Side-chain preferences of an antibody Fv against the SCP2 domain of hydroxysteroid dehydrogenase-like protein 2

The target was the SCP2 domain of hydroxysteroid dehydrogenase-like protein 2 from Xenopus laevis. Its site was a largely helical, methionine-rich surface bordered by lysines. All structures and binding effects described here were predicted by a model, and none was measured experimentally.

Target sequence: ASPLQETFKAIERSVNEEAVKSTQGIYQFVLSGEESGNWFLDLKNDKGGVGKGEPSTKADVVMSMDSGDFIKMFAGKMKPTMAFMSGKLKIKGDMGLALKLEKILGQMN

Starting Fv, numbered sequentially along each chain: VH: EVQLVQSGAEVKKPGSSVKVSCKASGGSSNNYFISWVRQAPGQGLEWMGAIGLGVDWLNYAQKFQGRVTITADESTSTAYMELSSLRSEDTAVYYCARLDLKGTKQDYWGQGTLVTVSS VL: NFMLTQPHSVSESPGKTVTISCTRSSGSISSGDVQWYQQRPGSAPTTVIYENNKRPSGVPDRFSGSIDSSSNSASLTISGLKTEDEADYYCQSVDSDVDELVFGGGTKLTVL

A model of the two together, with the target as the first chain:
């Protein structure tokens, strides 16, 4: 599997009922560069989930970035807040949810 | 519109500490960052650190690590910067600046607080 | 761990165009967005450019920003100079390696 697919597999392993309860948000990722594509992270409905494409209900936040930078961010090598401040990460919608990803990343494998 | 109002000017002796406040009002977001930036007389802007409000985030410039403490009271929308072990070289105007999280990423600046450290 | 270098001063006549440079010492200028701030004497800075080339509401379109990867620099261009543009100008970017905001040394613009 590609590095991006492995990243989303790792994210999916970290999804649980506690993450859903504490987050209550649906994320849309719009990735560009080497591995372009759309993905979603649902931390609002049921037990949550990850998928390729669009979520079944409208996302609360849309996060756009280069796929390589996304991989670094979820590997803990780039903080979401610093990616946002530097402009590597663009956010539409609920910015508070987007910036909570630092806590979610700290809880991942 | 976003407004940042800082506490008044202070005169301090070397070795003491100063705590400057920055109260944010206006805007429509409960999630934002307050940066602290100082400017010595005739000099440029120097970033000291930043704290998130509504988000759990805090970071200091390496130069000030160990001497600066930045805190916030989210119930009053107020950020604080405390600088300890003051020296004459810390004489400066201290500014706070807010990033607007409604997707514009522009900063709003407070009026500045003059801190004078007499030798 | 990079610096942003600006000319100490620039001057130009009213109605003319001035460009203020901001050169990054290491790593790519393109790895982070560049902001520009204007500071008039005795006043707090205000933002005139964010995200390399965008203007906040209320900033006239004679202010523009650009990035030049070949010279590893950002530029602030002010056309149709007015005496009210006389101020200090600072560029700013983010050092993602040490999680710090970095300001340039500042440029004093004199409008003669």
């Amino acid at each position: 599997a590609s590095p991006l697919q492995e990243t989303f597999k790792a994210i999916e392993r970290s999804v649980n009922e506690e993450a859903v309860k504490s987050t209550q948000g649906i994320y849309q990722f719009v990735l560009s560069g080497e591995e372009s594509g759309n993905w979603f992270l649902d931390l609002k409905n049921d037990k949550g989930g990850v998928g390729k494409g669009e979520p079944s209900t409208k996302a609360d936040v849309v996060m756009s970035m280069d796929s390589g930078d996304f991989i670094k961010m979820f590997a803990g090598k780039m903080k979401p807040t610093m990616a946002f401040m530097s402009g590597k990460l663009k956010i539409k919608g609920d910015m508070g949810l987007a910036l909570k990803l630092e806590k979610i990343l700290g809880q991942m494998n | 519109e976003v407004q940042l109002v800082q506490s008044g000017a202070e005169v301090k002796k070397p070795g003491s500490s100063v705590k400057v406040s920055c109260k944010a009002s206006g805007g429509s977001s409960n999630n934002y960052f307050i940066s602290w930036v100082r400017q010595a007389p005739g000099q440029g802007l120097e970033w000291m650190g930043a704290i998130g409000l509504g988000v759990d985030w805090l970071n200091y410039a390496q130069k000030f690590q160990g001497r600066v403490t930045i805190t916030a009271d989210e119930s009053t929308s107020t950020a604080y910067m405390e600088l300890s072990s003051l020296r004459s070289e810390d004489t400066a105007v201290y500014y706070c600046a807010r990033l607007d999280l409604k997707g514009t990423k522009q900063d709003y600046w407070g009026q500045g607080t003059l801190v004078t450290v007499s030798s | 761990n990079f610096m942003l270098t600006q000319p100490h001063s620039v001057s130009e006549s009213p109605g003319k165009t001035v460009t203020i440079s901001c050169t990054r010492s290491s790593g790519s200028i393109s790895s982070g967005d560049v902001q520009w701030y204007q500071q008039r004497p005795g006043s707090a800075p205000t933002t005139v450019i964010y995200e390399n080339n965008k203007r906040p509401s209320g900033v006239p379109d004679r202010f523009s920003g650009s990035i030049d990867s070949s010279s590893n620099s950002a530029s602030l261009t002010i056309s149709g100079l007015k005496t009210e543009d006389e101020a200090d100008y600072y560029c700013q970017s983010v050092d993602s390696d040490v999680d710090e905001l970095v300001f340039g040394g500042g440029t004093k613009l004199t409008v003669l």

At the start, heavy-chain F33, V55, W57 and L101 covered a mostly nonpolar patch formed by target T81, M82, F84, M85, M95 and L99. Light-chain V94 lay against target M85 and S86. Light-chain D33 and E51 formed salt bridges with target K90, as light-chain D99 did with target K79.

The first candidate, heavy-chain V55I + light-chain G32D, was predicted to strengthen binding and became the working design. Isoleucine kept valine's contact with target L99. Where glycine had only grazed target S86, aspartate rested against it and formed a salt bridge with target K88, which also gained a hydrogen bond to the light-chain S31 backbone. Charge pairing is a plausible explanation, although the edits were not tested separately.

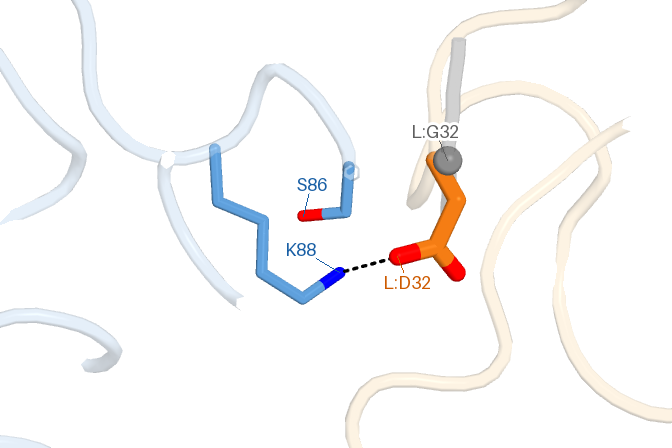
Light-chain G32D beside target S86 and K88, with the old side chain gray, the new one orange and target residues blue. Each close-up shows one of several predicted models, with close polar atoms joined by dashes; some don't hold up in repeat predictions, and the text doesn't count them.

Heavy-chain F33T + light-chain D32Q gave a large predicted loss. In a different pose, threonine met target F84 and the M85 backbone, replacing the ring's packing against target T81 and M85. Glutamine reached the target K77 backbone, and the salt bridge to target K88 disappeared. Losing the ring, the charge or both could have been responsible.

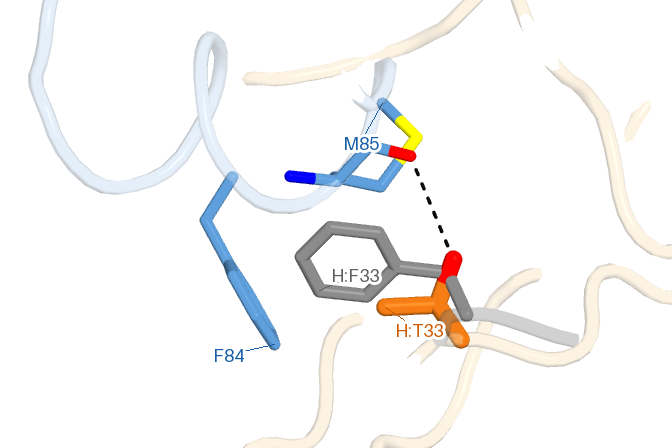
Heavy-chain F33T with target F84 and M85, the old binder superimposed on the new pose.

Light-chain D33Q underperformed the working design in silico. Glutamine kept the backbone hydrogen bond to target S86 and added contact with target G87, but heavy-chain W57 left target M85 and light-chain S31 lost its bond to target K88. A neutral side chain may suit this lysine-rich edge less well.

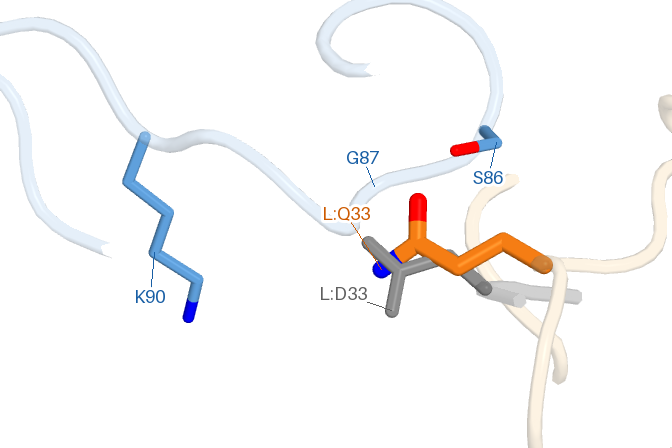
Light-chain D33Q with target S86, G87 and K90.

With light-chain V94F, the Fv was much less likely to bind, by the model. Phenylalanine retained valine's contacts with target M85 and S86 and also reached M82. However, the pose shifted, separating heavy-chain F33 from target T81 and heavy-chain W57 from target M85. The ring was probably too bulky for this position.

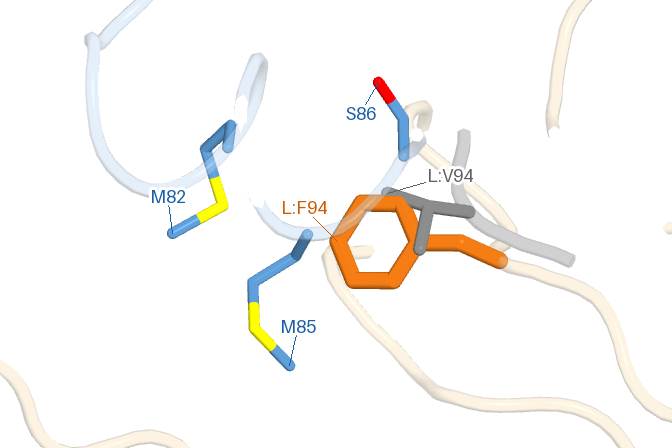
Light-chain V94F with target M82, M85 and S86.

Heavy-chain W57F + K105P was predicted to be tolerated, without benefit, and was not kept. Phenylalanine covered target T81, M82 and M85 as tryptophan had, but could not hydrogen-bond to T81. Proline gave up lysine's contacts with target F84, including a backbone hydrogen bond. Neither bond appeared essential in this combination.

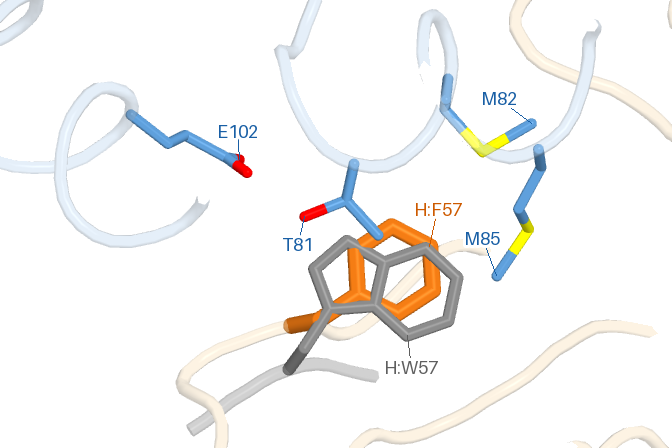
Heavy-chain W57F with target T81, M82, M85 and E102.

Light-chain D33T was predicted to weaken binding. Threonine preserved the backbone pairing with target S86 and added a hydrogen bond there, yet light-chain D32 lost contact with target S86, and light-chain V94 with target M85. As with glutamine, extra local contacts came with losses elsewhere, suggesting that aspartate's charge or shape helped seat the interface.

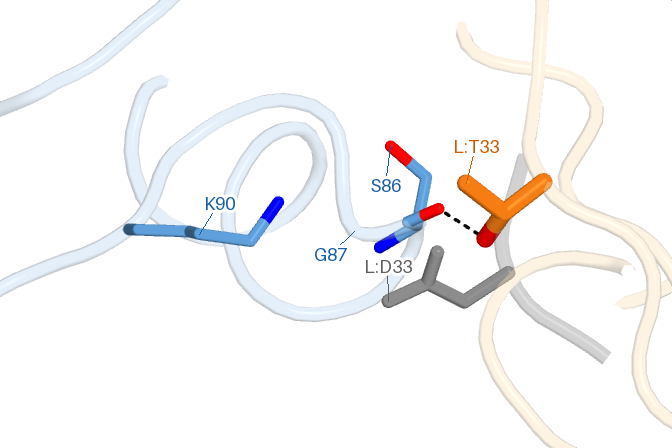
Light-chain D33T with target S86, G87 and K90.

A predicted loss followed heavy-chain K105W. Tryptophan exchanged lysine's packing and hydrogen bond at target F84 for contact with target M95, while heavy-chain L101 came away from target M95 and L99. The tolerated proline candidate had lost those same contacts, so the cost may instead have come from accommodating the large ring.

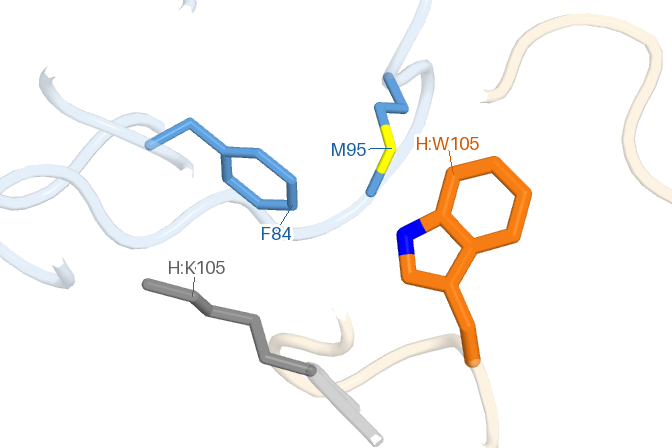
Heavy-chain K105W with target F84 and M95, the old binder superimposed on the new pose.

Heavy-chain K102V + light-chain V94L was predicted to be severely damaging. Previously, the lysine had only brushed target M95, while the light-chain valine sat against target M85 and S86. The model could not place this candidate reliably, so its contacts could neither explain the loss nor assign it to one edit.

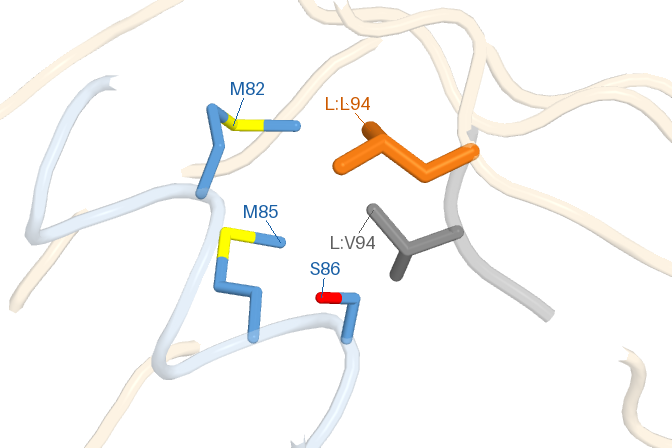
Light-chain V94L with target M82, M85 and S86.

The candidate carrying light-chain S96Y underperformed in silico. Serine had made only glancing contact with target S86 and K88, whereas tyrosine lay against target M78, M82 and K88 and hydrogen-bonded to S86. The pose shifted, and heavy-chain F33, W57 and L101 lost contact with target T81, M85 and M95, respectively. Making room for the ring apparently cost more than it returned.

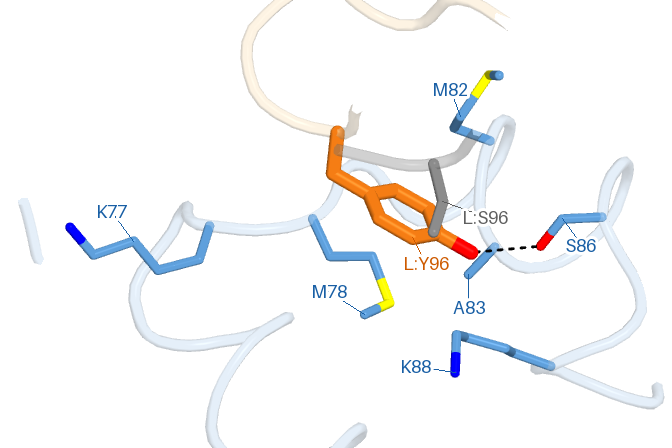
Light-chain S96Y with target M78, M82, S86, K88 and their neighbors.

Light-chain V94S made binding less likely, by the model. Serine still touched target S86 but no longer M85, and heavy-chain W57 lost its hydrogen bond to target T81. A new salt bridge between heavy-chain D56 and target K103 evidently did not compensate. Together with the larger replacements, this suggested a preference for a compact, nonpolar side chain.

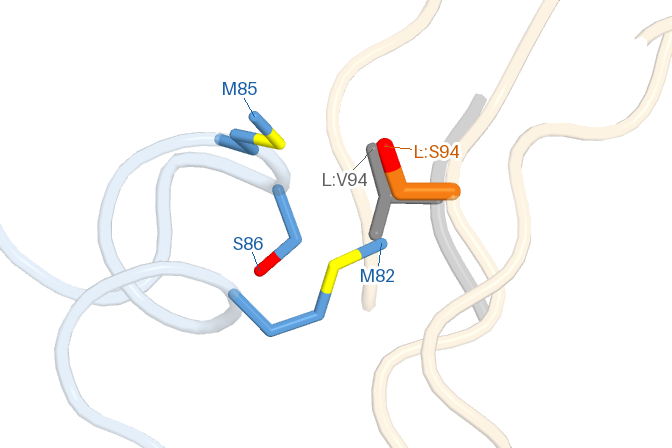
Light-chain V94S with target M82, M85 and S86.

Heavy-chain G52L gave a slight predicted gain and was carried into the working design. Glycine had made no stable contact, and leucine just reached target L99. Heavy-chain F33 gained contact with target F84 and light-chain L101 with target M85, although heavy-chain W57 left M85. The benefit may have reflected a small improvement in nonpolar packing.

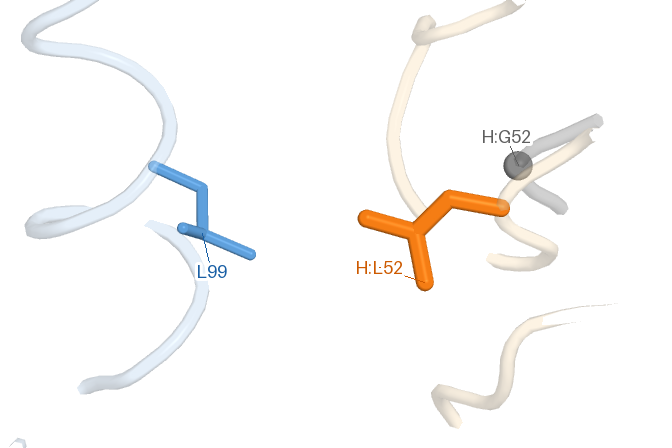
Heavy-chain G52L with target L99.

Light-chain S96T outperformed the new working design in silico and was also retained. Serine had by then come to rest against target M78. Threonine kept that contact, added target M82 and hydrogen-bonded to target K88. Its extra methyl group probably improved the fit against the methionines without demanding the room that tyrosine needed.

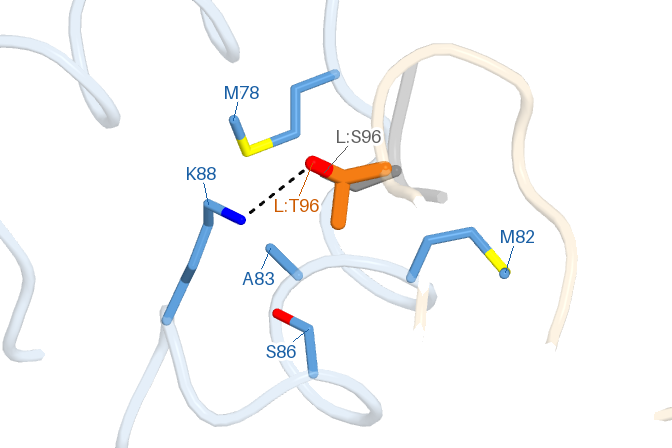
Light-chain S96T with target M78, M82, A83, S86 and K88.

Predicted binding was essentially unchanged by heavy-chain L101Y, so leucine stayed. Tyrosine maintained contact with target F84 and M95 but not L99. An aromatic ring seemed able to cover enough of this hydrophobic patch to stand in for leucine.

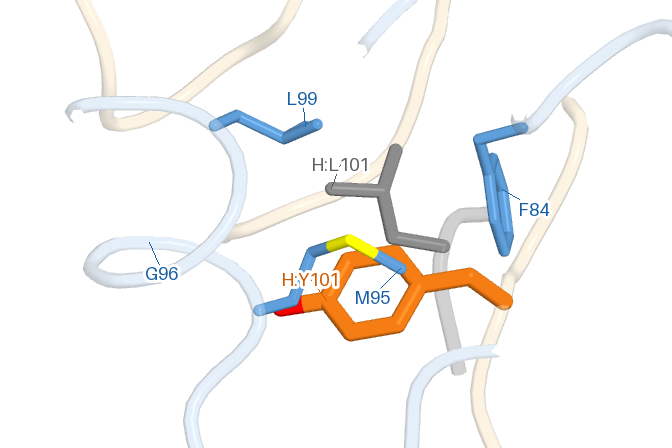
Heavy-chain L101Y with target F84, M95, G96 and L99.

Heavy-chain L101M was neutral in silico and was not adopted. Methionine reproduced leucine's contacts with target F84, M95 and L99, consistent with a position that accepted hydrophobic side chains of several shapes.

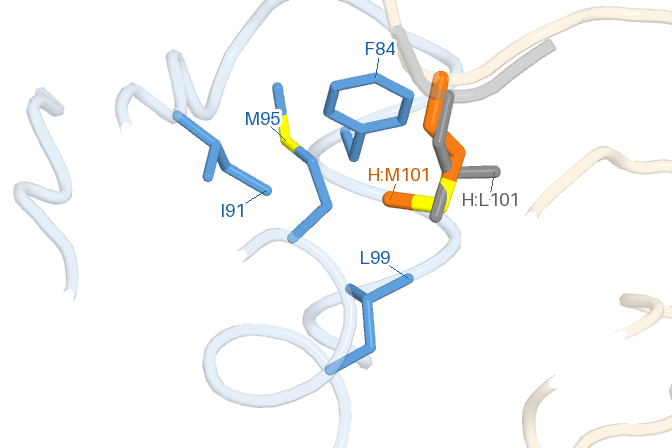
Heavy-chain L101M with target F84, I91, M95 and L99.

Light-chain D99Q was predicted to be tolerated, leaving the working design as it was. Glutamine remained against target K79 and M82, replacing the salt bridge to K79 with a hydrogen bond to its backbone. That bond may have offset the lost charge pair.

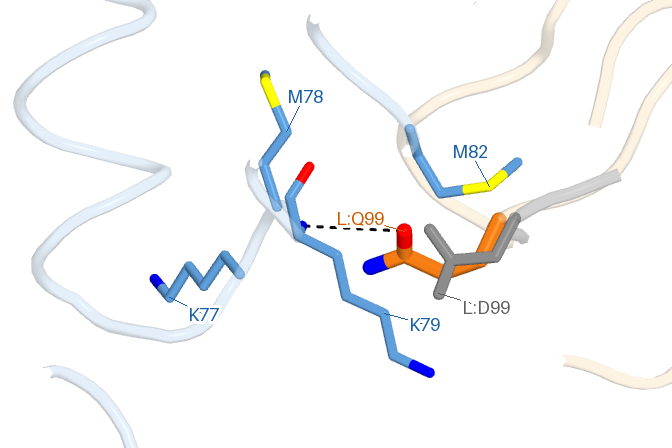
Light-chain D99Q with target K77, M78, K79 and M82.

Heavy-chain D56G + light-chain D32S probably weakened predicted binding and was set aside. Glycine removed only a marginal contact with target K103. Serine gave up the salt bridge to target K88 and most of the contact with target S86, and light-chain T96 also lost its hydrogen bond to that lysine. Disruption around target K88 is a plausible cause, but heavy-chain W57 also changed partners, so the glycine could have contributed.

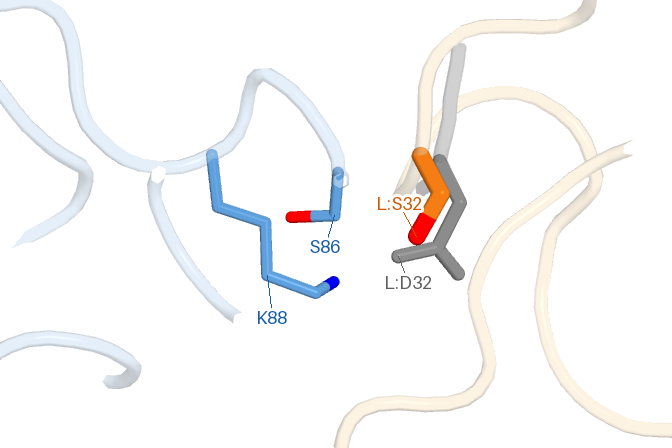
Light-chain D32S with target S86 and K88.

Heavy-chain L53P brought neither a predicted gain nor a loss and was not kept. Neither residue made lasting contact with the target. Hydrogen bonds from heavy-chain W57 to target E102 and from heavy-chain N59 to target K79 disappeared, perhaps balanced by new packing elsewhere against target M85 and M95.

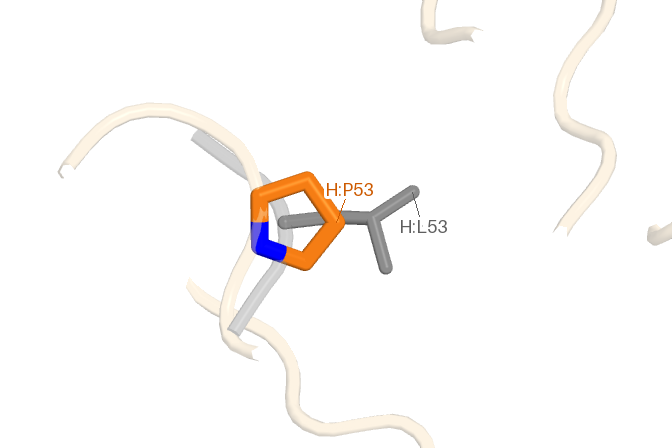
Heavy-chain L53P, with no target residue near enough to be drawn.

Light-chain T96V roughly matched the working design in silico, and threonine was retained. Valine contacted target M78, M82 and K88 without the hydrogen bond to K88. Because valine resembles threonine in shape but lacks its hydroxyl, the small branched shape probably mattered more than the bond.

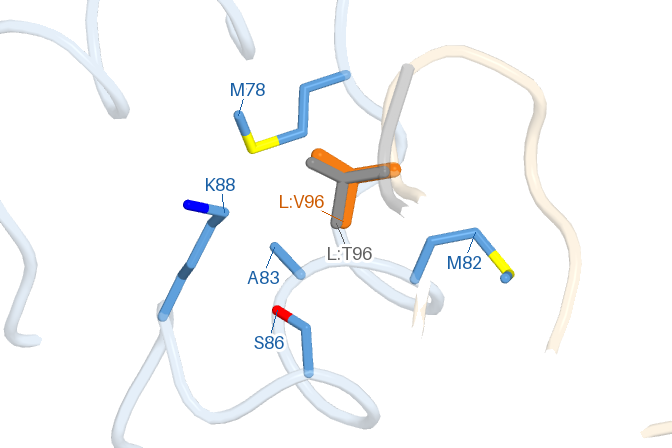
Light-chain T96V with target M78, M82, A83, S86 and K88.

Heavy-chain A50F + K105F was probably less likely to bind, by the model, and was not carried forward. Where alanine had skimmed target M85, phenylalanine covered target T81, M82 and M85, while heavy-chain W57 lost its contacts with target M82 and E102. The other phenylalanine forfeited lysine's hold on target F84 and found no stable partner. Crowding of the tryptophan or a poorly placed ring at heavy-chain position 105 could account for this.

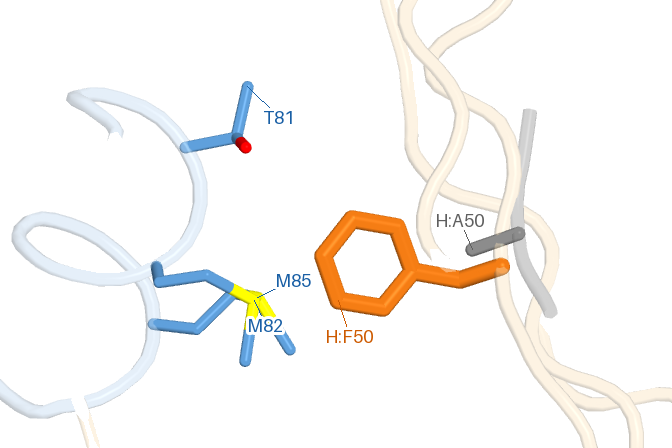
Heavy-chain A50F with target T81, M82 and M85.

The best design overall carried heavy-chain G52L + V55I and light-chain G32D + S96T. By the model, it was far more likely to bind than the starting Fv, and its interface was predicted with confidence.

Final sequence: VH: EVQLVQSGAEVKKPGSSVKVSCKASGGSSNNYFISWVRQAPGQGLEWMGAILLGIDWLNYAQKFQGRVTITADESTSTAYMELSSLRSEDTAVYYCARLDLKGTKQDYWGQGTLVTVSS VL: NFMLTQPHSVSESPGKTVTISCTRSSGSISSDDVQWYQQRPGSAPTTVIYENNKRPSGVPDRFSGSIDSSSNSASLTISGLKTEDEADYYCQSVDTDVDELVFGGGTKLTVL

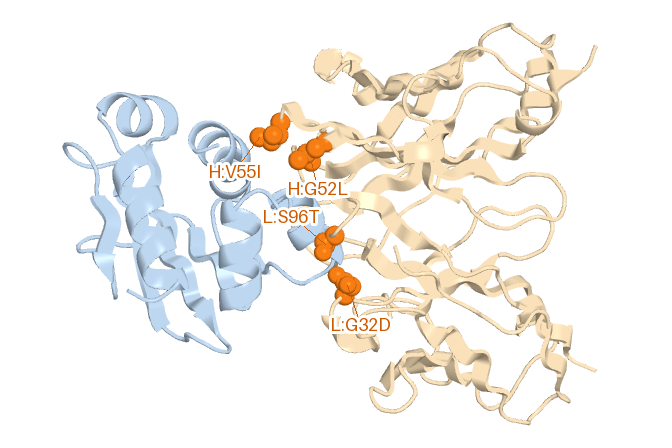
The whole final complex, with the target pale blue, the binder pale orange and side chains that differ from the start as orange spheres.

Overall, the predictions favored hydrophobic coverage of the target's helical patch, with acidic and polar partners along its lysine-rich border. Aromatic heavy-chain F33 and W57 covered the region from target T81 to M85, while heavy-chain L52 and I55 met target L99. Heavy-chain position 101 accepted leucine, methionine or tyrosine against target F84 and M95. In the light chain, compact branched residues fared best: valine at 94 against target M85 and S86, and threonine or valine at 96 against target M78 and M82. Aspartate was favored at light-chain positions 32 and 33, facing target K88 and K90, whereas light-chain position 99 accepted aspartate or glutamine beside target K79.

The predictions argued against neutral replacements for light-chain D33 and probably D32, against serine at light-chain position 94, and against large rings at light-chain positions 94 and 96 or heavy-chain position 105. Added bulk often made new local contacts while displacing others, and the model preferred side chains that filled the available space without shifting the pose.